User: The target is a dirigent protein from Adiantum capillus-veneris.

Target sequence: MPTSLEYYVHVGFALPSLGTLIAPIDSSGSTGTFGQTQLFAFNVTEGADPTSYSLGSMRGYTVQASSTADFHGVEVEVLTYDDGSLNGTISLQGLINAGTNEIAIVGGTGDFRSARGYAIITFLNSTATVALYHHQLFFL

Starting minibinder: SLLLYVLQKAFAVPELYDFAKKYLKENAEKYKDATTEEDYQKAYEETYAEFQKAQAAKKAKENQ

Folding the sequences together gives this model.
């Protein structure tokens, strides 16, 4: 198992890449989108270009759980990863906000069995249809 | 509401979500007459366009 990995996540805004499963609890919007739960299935690539080699998919959900005005989402996700040499899944979870985030690697399967560590998540840019994120994983 | 409509669409991108909240608060007068879903979608598109301008300006300063 490597000491680190990096890849790019393509957050497509349209179904079936992304969708709201549970609407915000407060329909007035006075608490923002507290309780909104969004499901996703994103393409993951070796390079920032969307035509780069596809490593797999990032699947999971984010729940808006901020007690304040700003975004704080609890995110749980599973990466299906295959680079031709390593094959398996990596399980990650943590808190997501604006800016650079750190979330925990809590397990894995296949070549990533017993994986532990952390991921650094960086927002790069967004178009009208997709946002691009960089993930850098560090295994311990 | 307009705010809820826009924030729900911005949910996928926390940076856009936080931006949209500030932008709509600062520009409340501009959108005071928005009442239809078409009005809300237009406000979202304008919010997104302003977000893109802000992102581009930030990256230009970081490259100086």
């Amino acid at each position: 198992m490597p000491t680190s990995l990096e890849y790019y996540v393509h957050v497509g805004f349209a179904l079936p890449s992304l969708g709201t499963l549970i609407a915000p609890i407060d329909s007035s919007g006075s608490t923002g989108t507290f309780g909104q739960t969004q499901l996703f299935a994103f393409n993951v690539t070796e390079g920032a270009d969307p035509t780069s080699y596809s490593l797999g998919s990032m699947r999971g959900y984010t729940v808006q759980a901020s007690s304040t005005a700003d975004f704080h989402g609890v995110e749980v996700e599973v990466l299906t990863y295959d680079d031709g040499s390593l094959n398996g899944t990596i399980s990650l979870q943590g808190l997501i906000n604006a800016g650079t985030n750190e979330i925990a690697i809590v397990g894995g399967t296949g070549d990533f069995r017993s994986a532990r560590g952390y991921a650094i998540i960086t927002f790069l840019n967004s178009t009208a249809t997709v946002a691009l994120y960089h993930h850098q994983l560090f295994f311990l | 509401s307009l705010l809820l409509y826009v924030l729900q669409k911005a949910f996928a991108v926390p940076e856009l979500y936080d931006f949209a909240k500030k932008y709509l608060k600062e520009n409340a007068e501009k959108y005071k007459d928005a009442t239809t879903e078409e009005d809300y979608q237009k406000a979202y598109e304008e919010t997104y366009a302003e977000f893109q301008k802000a992102q581009a300006a930030k990256k230009a300063k970081e490259n100086q």

All structures and shifts in binding discussed here come from a computational model, not from measurement.

What do L4Y and Q55L do together?

Advisor: They are predicted to be tolerated but bring no gain, so the parent sequence stays. In the binder's first helix, Tyr4 keeps leucine's contacts with target Pro24 and Ser27 but loses Gly29. In the third, Leu55 rests against target Phe123, which glutamine only grazes.

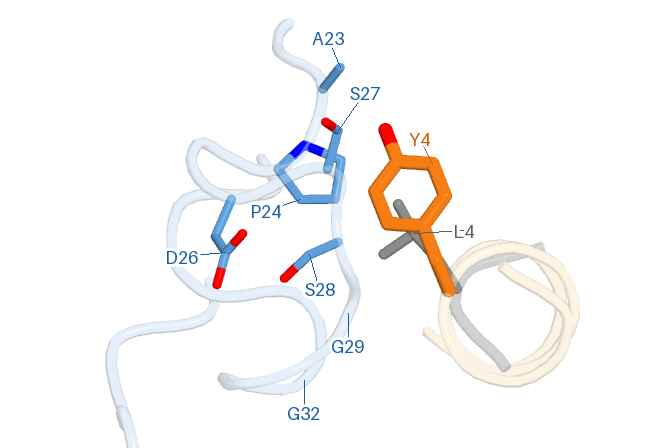
L4Y near target Pro24, Ser27 and Gly29, with the old side chain gray, the new one orange and target residues blue. The close-ups each come from a single predicted structure, whose polar contacts are dashed; some don't hold up in repeat predictions, and the text doesn't count them.

User: What about E15F?

Advisor: It is predicted to weaken binding and is dropped. Glu15, in the binder's second helix, lies against target Ala98 and Phe123 and hydrogen-bonds to Tyr133 and the Gly99 backbone. A phenyl ring cannot make those bonds, which may be why the variant has no reliable placement.

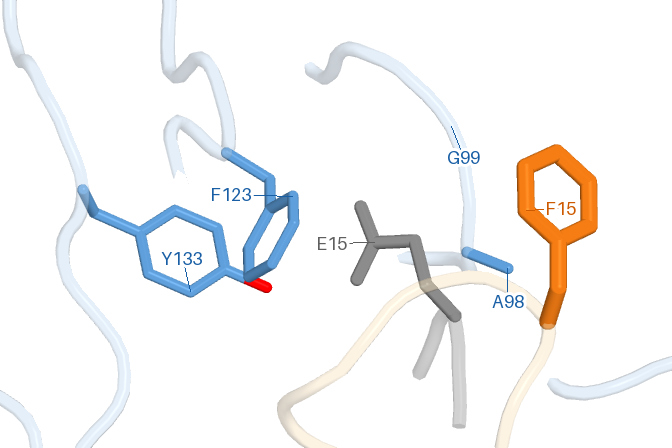
E15F with target Ala98, Gly99, Phe123 and Tyr133.

User: And L7H?

Advisor: This variant scores below the parent sequence and is discarded. Leu7, in the first helix, only brushes target Gly32, Thr33 and Gln36, yet with histidine the binding mode becomes uncertain. Such light contacts do not explain the loss.

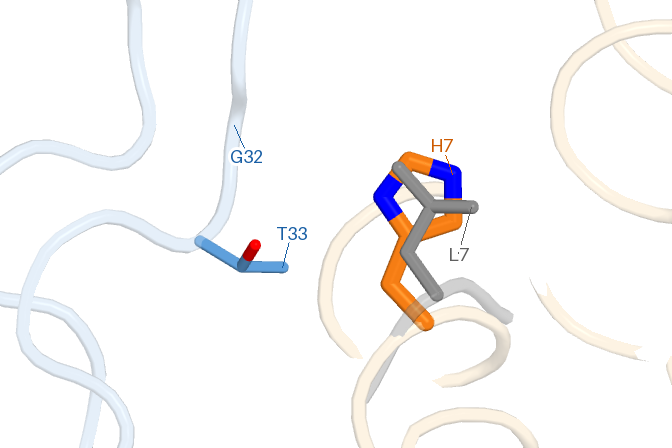
L7H beside target Gly32 and Thr33.

User: How does F11V with K21M fare?

Advisor: It comes out level in the prediction, and the parent sequence stands. The smaller Val11 still meets target Gln36, Gln38 and Phe71 but no longer reaches Thr62 or Gln64. Met21 touches target Ala69 without lysine's hydrogen bond to its backbone. A new bond from binder Tyr44 to the target's Ala128 backbone may compensate.

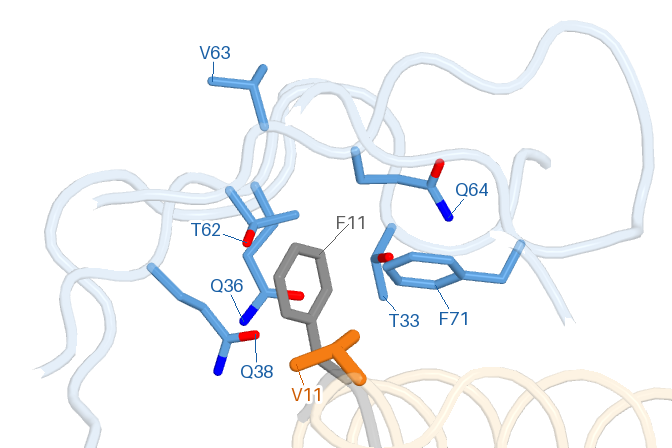
F11V among target Gln36, Gln38, Thr62, Gln64 and Phe71.

User: What happens with E15Q and Y17I?

Advisor: The pair is predicted to be severely damaging and is rejected. No dependable bound arrangement emerges. Binder Tyr17, in the second helix, lies against target Thr33 and Phe71 and hydrogen-bonds to Thr33, which isoleucine's side chain cannot do. Gln15 removes a charge, though, so either change could be responsible.

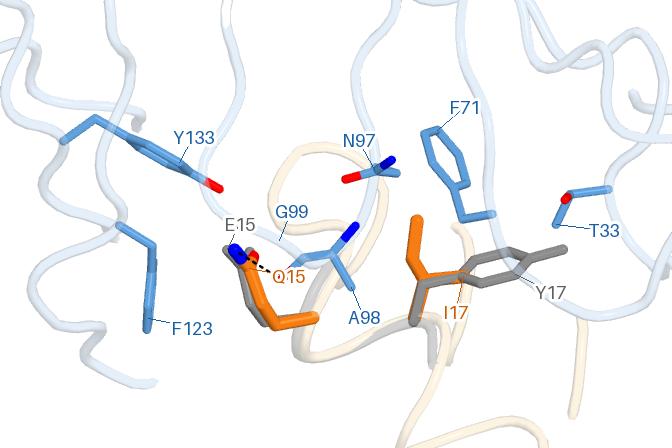
E15Q and Y17I with target Thr33, Phe71, Ala98 and Tyr133.

User: What does Y48L do?

Advisor: It is predicted to strengthen binding and becomes the parent sequence. Tyr48, in the third helix, hydrogen-bonds to the target backbone at Ser126, Thr127 and Ala128, whereas leucine simply rests on Ala128. Meanwhile, binder Ala12 gains a backbone bond to target Gln38, and binder Gln52 bonds to the Thr127 backbone. The binder may settle better without the tyrosine.

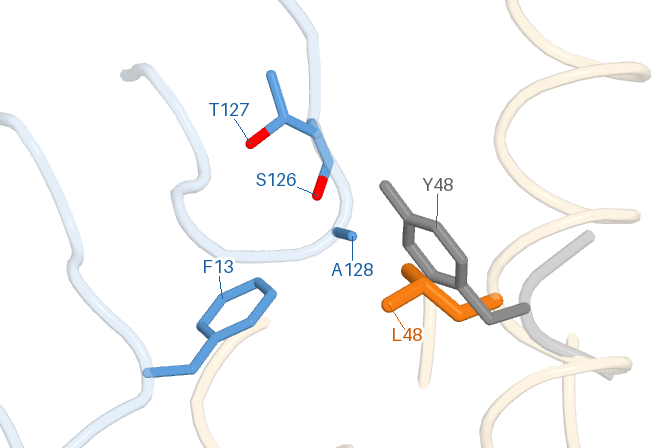
Y48L beside target Ser126, Thr127 and Ala128.

User: And P14Y with L48Y?

Advisor: This is a far poorer predicted binder, with no convincing docked position, and it is dropped. Binder Pro14 starts the second helix, nestled against target Phe71, Asn97 and Ala98, where tyrosine may be too bulky. Restoring Tyr48 also undoes the previous gain, so the blame is probably shared.

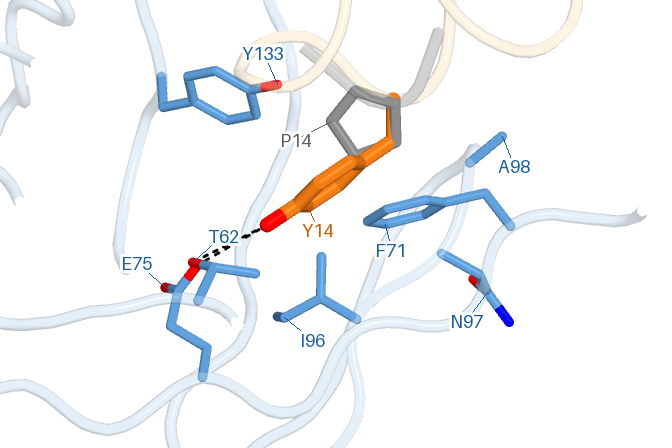
P14Y among target Phe71, Asn97 and Ala98.

User: What about E15Q with L48F?

Advisor: The variant comes out ahead in the prediction and is the new parent sequence. Gln15 keeps glutamate's contacts and adds a hydrogen bond to the target's Ala98 backbone, plausibly because an amide can donate as well as accept. Phe48 spreads across target Ser126, Thr127 and Ala128, covering more than leucine. The credit cannot be divided between them.

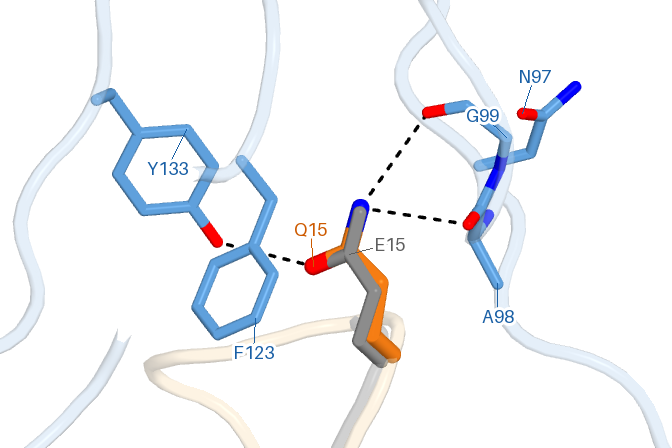
E15Q with target Ala98, Gly99, Phe123 and Tyr133.

User: How do L3I and Q15E turn out?

Advisor: They are predicted to weaken binding sharply and are not kept. The binder shifts, neither new residue holds a lasting contact, and binder Gln8 moves from target Pro24 and Gln36 toward Thr20 and Gln38. Binder Leu3 only skims target Gly29 in the parent sequence, so losing Gln15's bonds seems the likelier cause. Still, earlier designs accommodate Glu15, leaving the explanation incomplete.

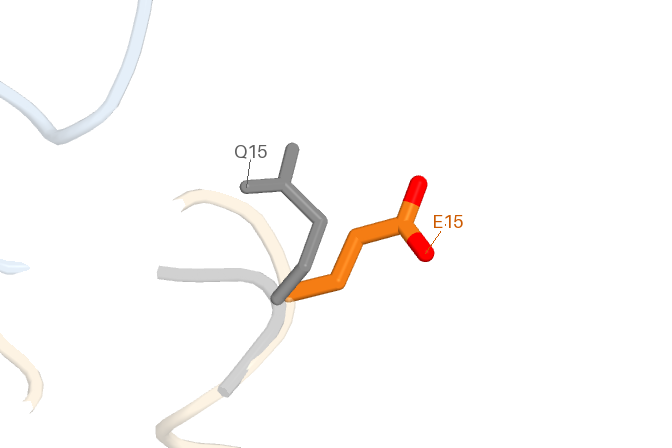
Q15E, with the old binder overlaid on the new pose and no target residue near enough to draw.

User: And A12L with Q15A?

Advisor: This scores far below the parent sequence, which stays. Leu12, in the loop after the binder's first helix, keeps target Phe13 and adds Leu18. Ala15, however, hardly reaches target Ala98 and gives up the bonds to Ala98, Gly99 and Tyr133. That loss probably dominates, though it is not isolated.

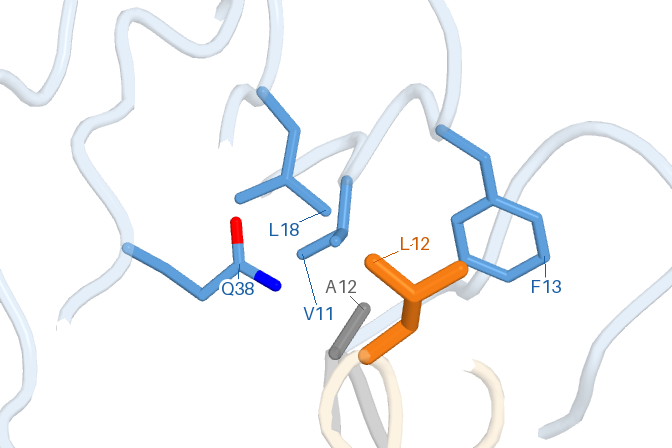
A12L near target Val11, Phe13, Leu18 and Gln38.

User: What comes of D18N and F48I?

Advisor: The combination falls behind in the prediction and is set aside. In the second helix, Asn18 removes a like-charge pairing with target Asp70, but also loses that contact and a bond to the Phe71 backbone. Ile48 reaches only target Ala128, and binder Gln52 loses its bond to the Ser126 backbone. Either site could account for the decline.

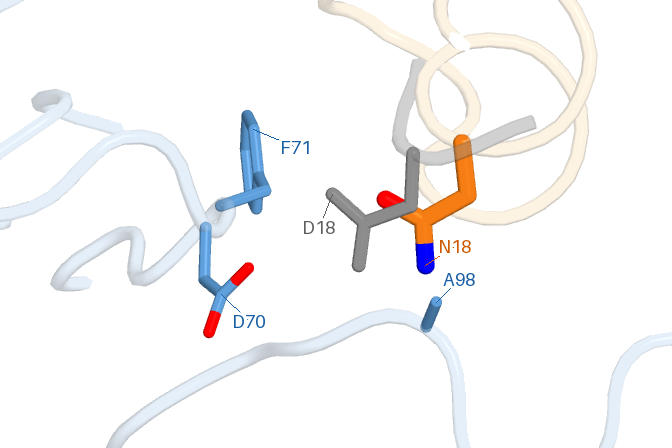
D18N with target Asp70, Phe71 and Ala98.

User: What about K21Y?

Advisor: Predicted binding is essentially unchanged, so the parent sequence remains. Tyr21, in the second helix, leans on target Ala69 just as lysine does, and its ring finds no further partner.

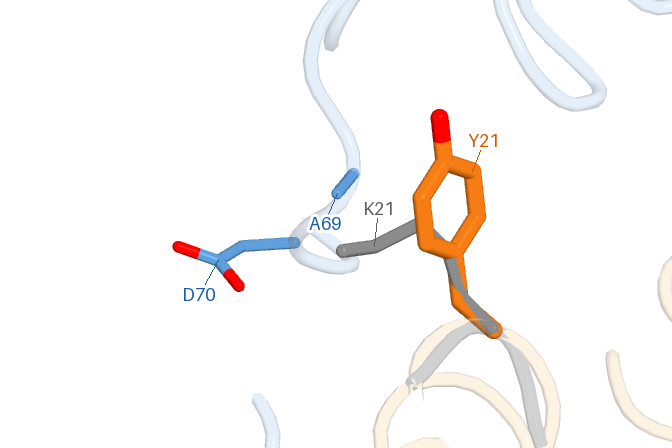
K21Y beside target Ala69 and Asp70.

User: And L4A with Y17I?

Advisor: These changes are predicted to be highly damaging and are discarded. The binder has no trustworthy placement. Alanine shortens the side chain that covers target Pro24, Ser27 and Gly29, while isoleucine removes the ring lying on target Thr33 and Phe71. Both variants carrying Y17I fare very badly, which implicates Tyr17 without isolating it.

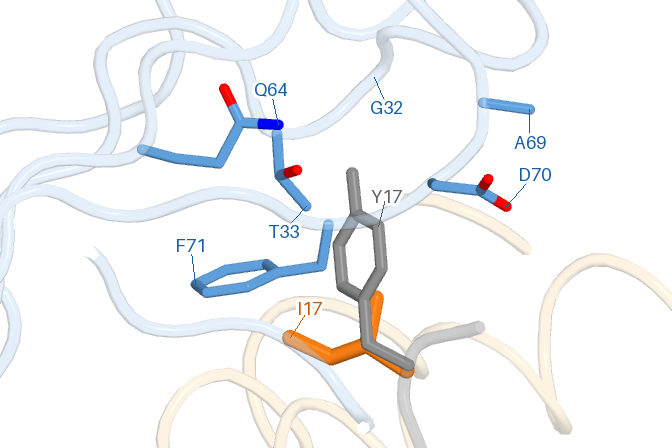
Y17I near target Thr33, Gln64 and Phe71.

User: How does Q15W with F48Q do?

Advisor: It is a poorer predicted binder and is not carried forward. Trp15 lies against target Ala98, Phe123 and Tyr133 and still bonds to the Ala98 backbone, but loses the bonds to Gly99 and Tyr133. Gln48 merely brushes the target loop that phenylalanine covers. Both losses may contribute.

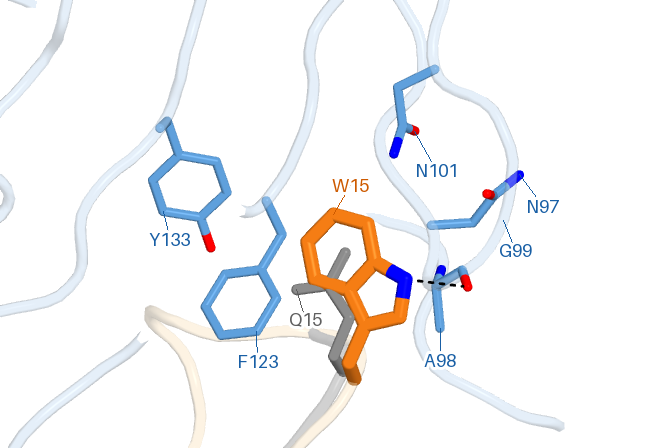
Q15W among target Ala98, Gly99, Phe123 and Tyr133.

User: What do Q8T and A12M do?

Advisor: They are predicted to be advantageous, and this variant becomes the parent sequence. Where Ala12 touches only target Phe13, the long, flexible Met12 reaches a hydrophobic patch of Val11, Leu18, Phe40 and Phe42, and its backbone bonds to Tyr133. Thr8 leaves target Pro24 but hydrogen-bonds to Gln36 and, through its backbone, Gln38. Binder Gln15 loses its bond to Tyr133. Burying methionine is a plausible source of the gain, but threonine may share it.

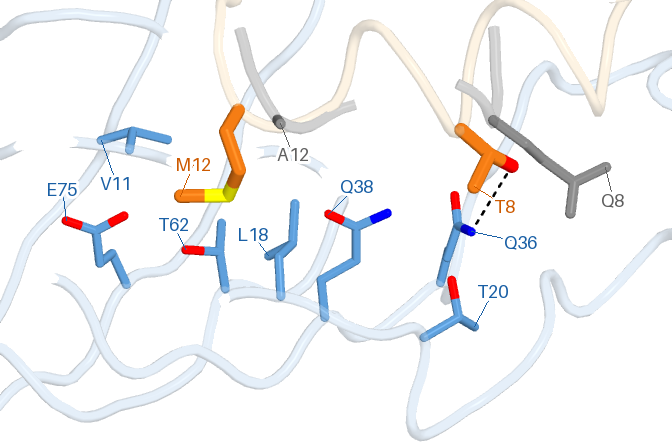
A12M and Q8T with target Val11, Leu18, Gln36 and Gln38.

User: And Q55W?

Advisor: It scores below the parent sequence and is dropped. Unlike glutamine, Trp55 presses against target Phe123 and bonds to the Leu124 backbone. At the other side of the interface, however, binder Leu3 leaves target Gly29, Leu7 leaves Thr33, and Thr8 trades its side-chain bond to Gln36 for a backbone one. The large ring may nudge the first helix out of place.

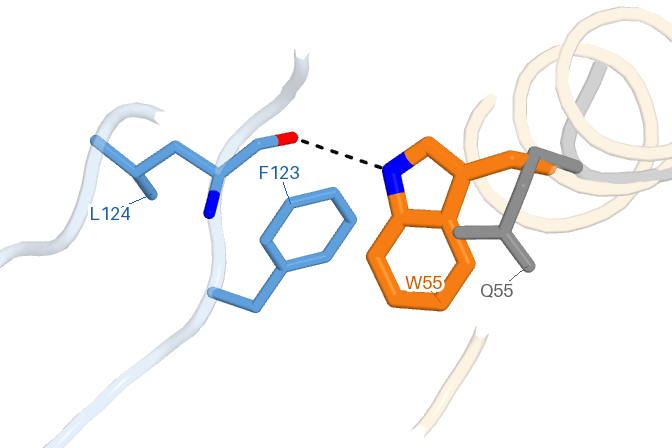
Q55W beside target Phe123 and Leu124.

User: What does D18N do alone?

Advisor: It is predicted to be tolerated, with no benefit, so the parent sequence stays. Asn18 preserves the contact with target Asp70 and the bond to the Phe71 backbone, suggesting that the neighbouring negative charges cost little. This also points toward F48I in the earlier pair, although the parent sequence differs.

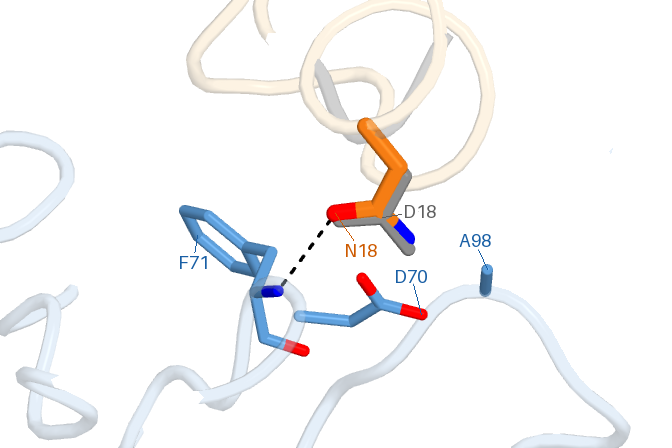
D18N alone, with target Asp70, Phe71 and Ala98.

User: Which design is best overall?

Advisor: The one carrying Q8T, A12M, E15Q and Y48F. It is a far better predicted binder than the starting design, and its interface is modelled with confidence.

Final sequence: SLLLYVLTKAFMVPQLYDFAKKYLKENAEKYKDATTEEDYQKAYEETFAEFQKAQAAKKAKENQ

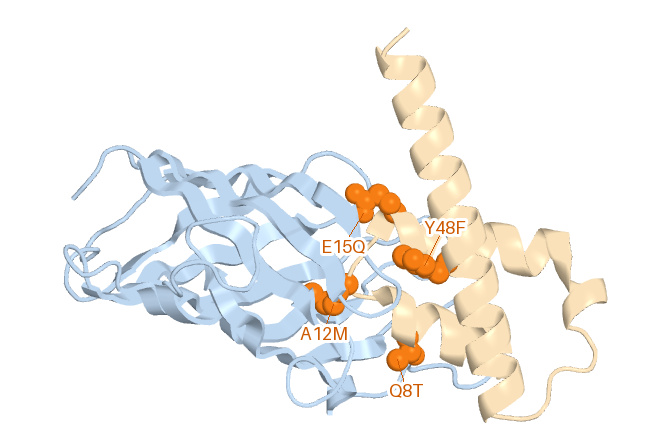
The final complex, with the target pale blue, the binder pale orange and side chains that differ from the start as orange spheres.

User: What does this target want from a binder?

Advisor: The predictions favor a mix of hydrophobic packing and hydrogen bonds centred on binder positions 8 to 17. Thr8 bonds to target Gln36 and Gln38, while Met12 fills the patch around Leu18, Phe40 and Phe42. A compact Pro14 fits against target Phe71, a polar Gln15 bonds to the Ala98 backbone, and Tyr17 offers Thr33 both a ring and a hydroxyl. At binder position 48, phenylalanine or leucine suits the target loop around Ala128. Much of this is inferred from paired changes.

Binder positions 18 and 21 look permissive, and valine at 11 is tolerated alongside Met21. The predictions argue against His7, Phe15 and Trp55 individually and, less certainly, against Tyr14, Ala15, Trp15, Ile17, Ile48 and Gln48. Extra contacts are not enough, since a bulky residue can gain them locally while the rest of the interface loosens.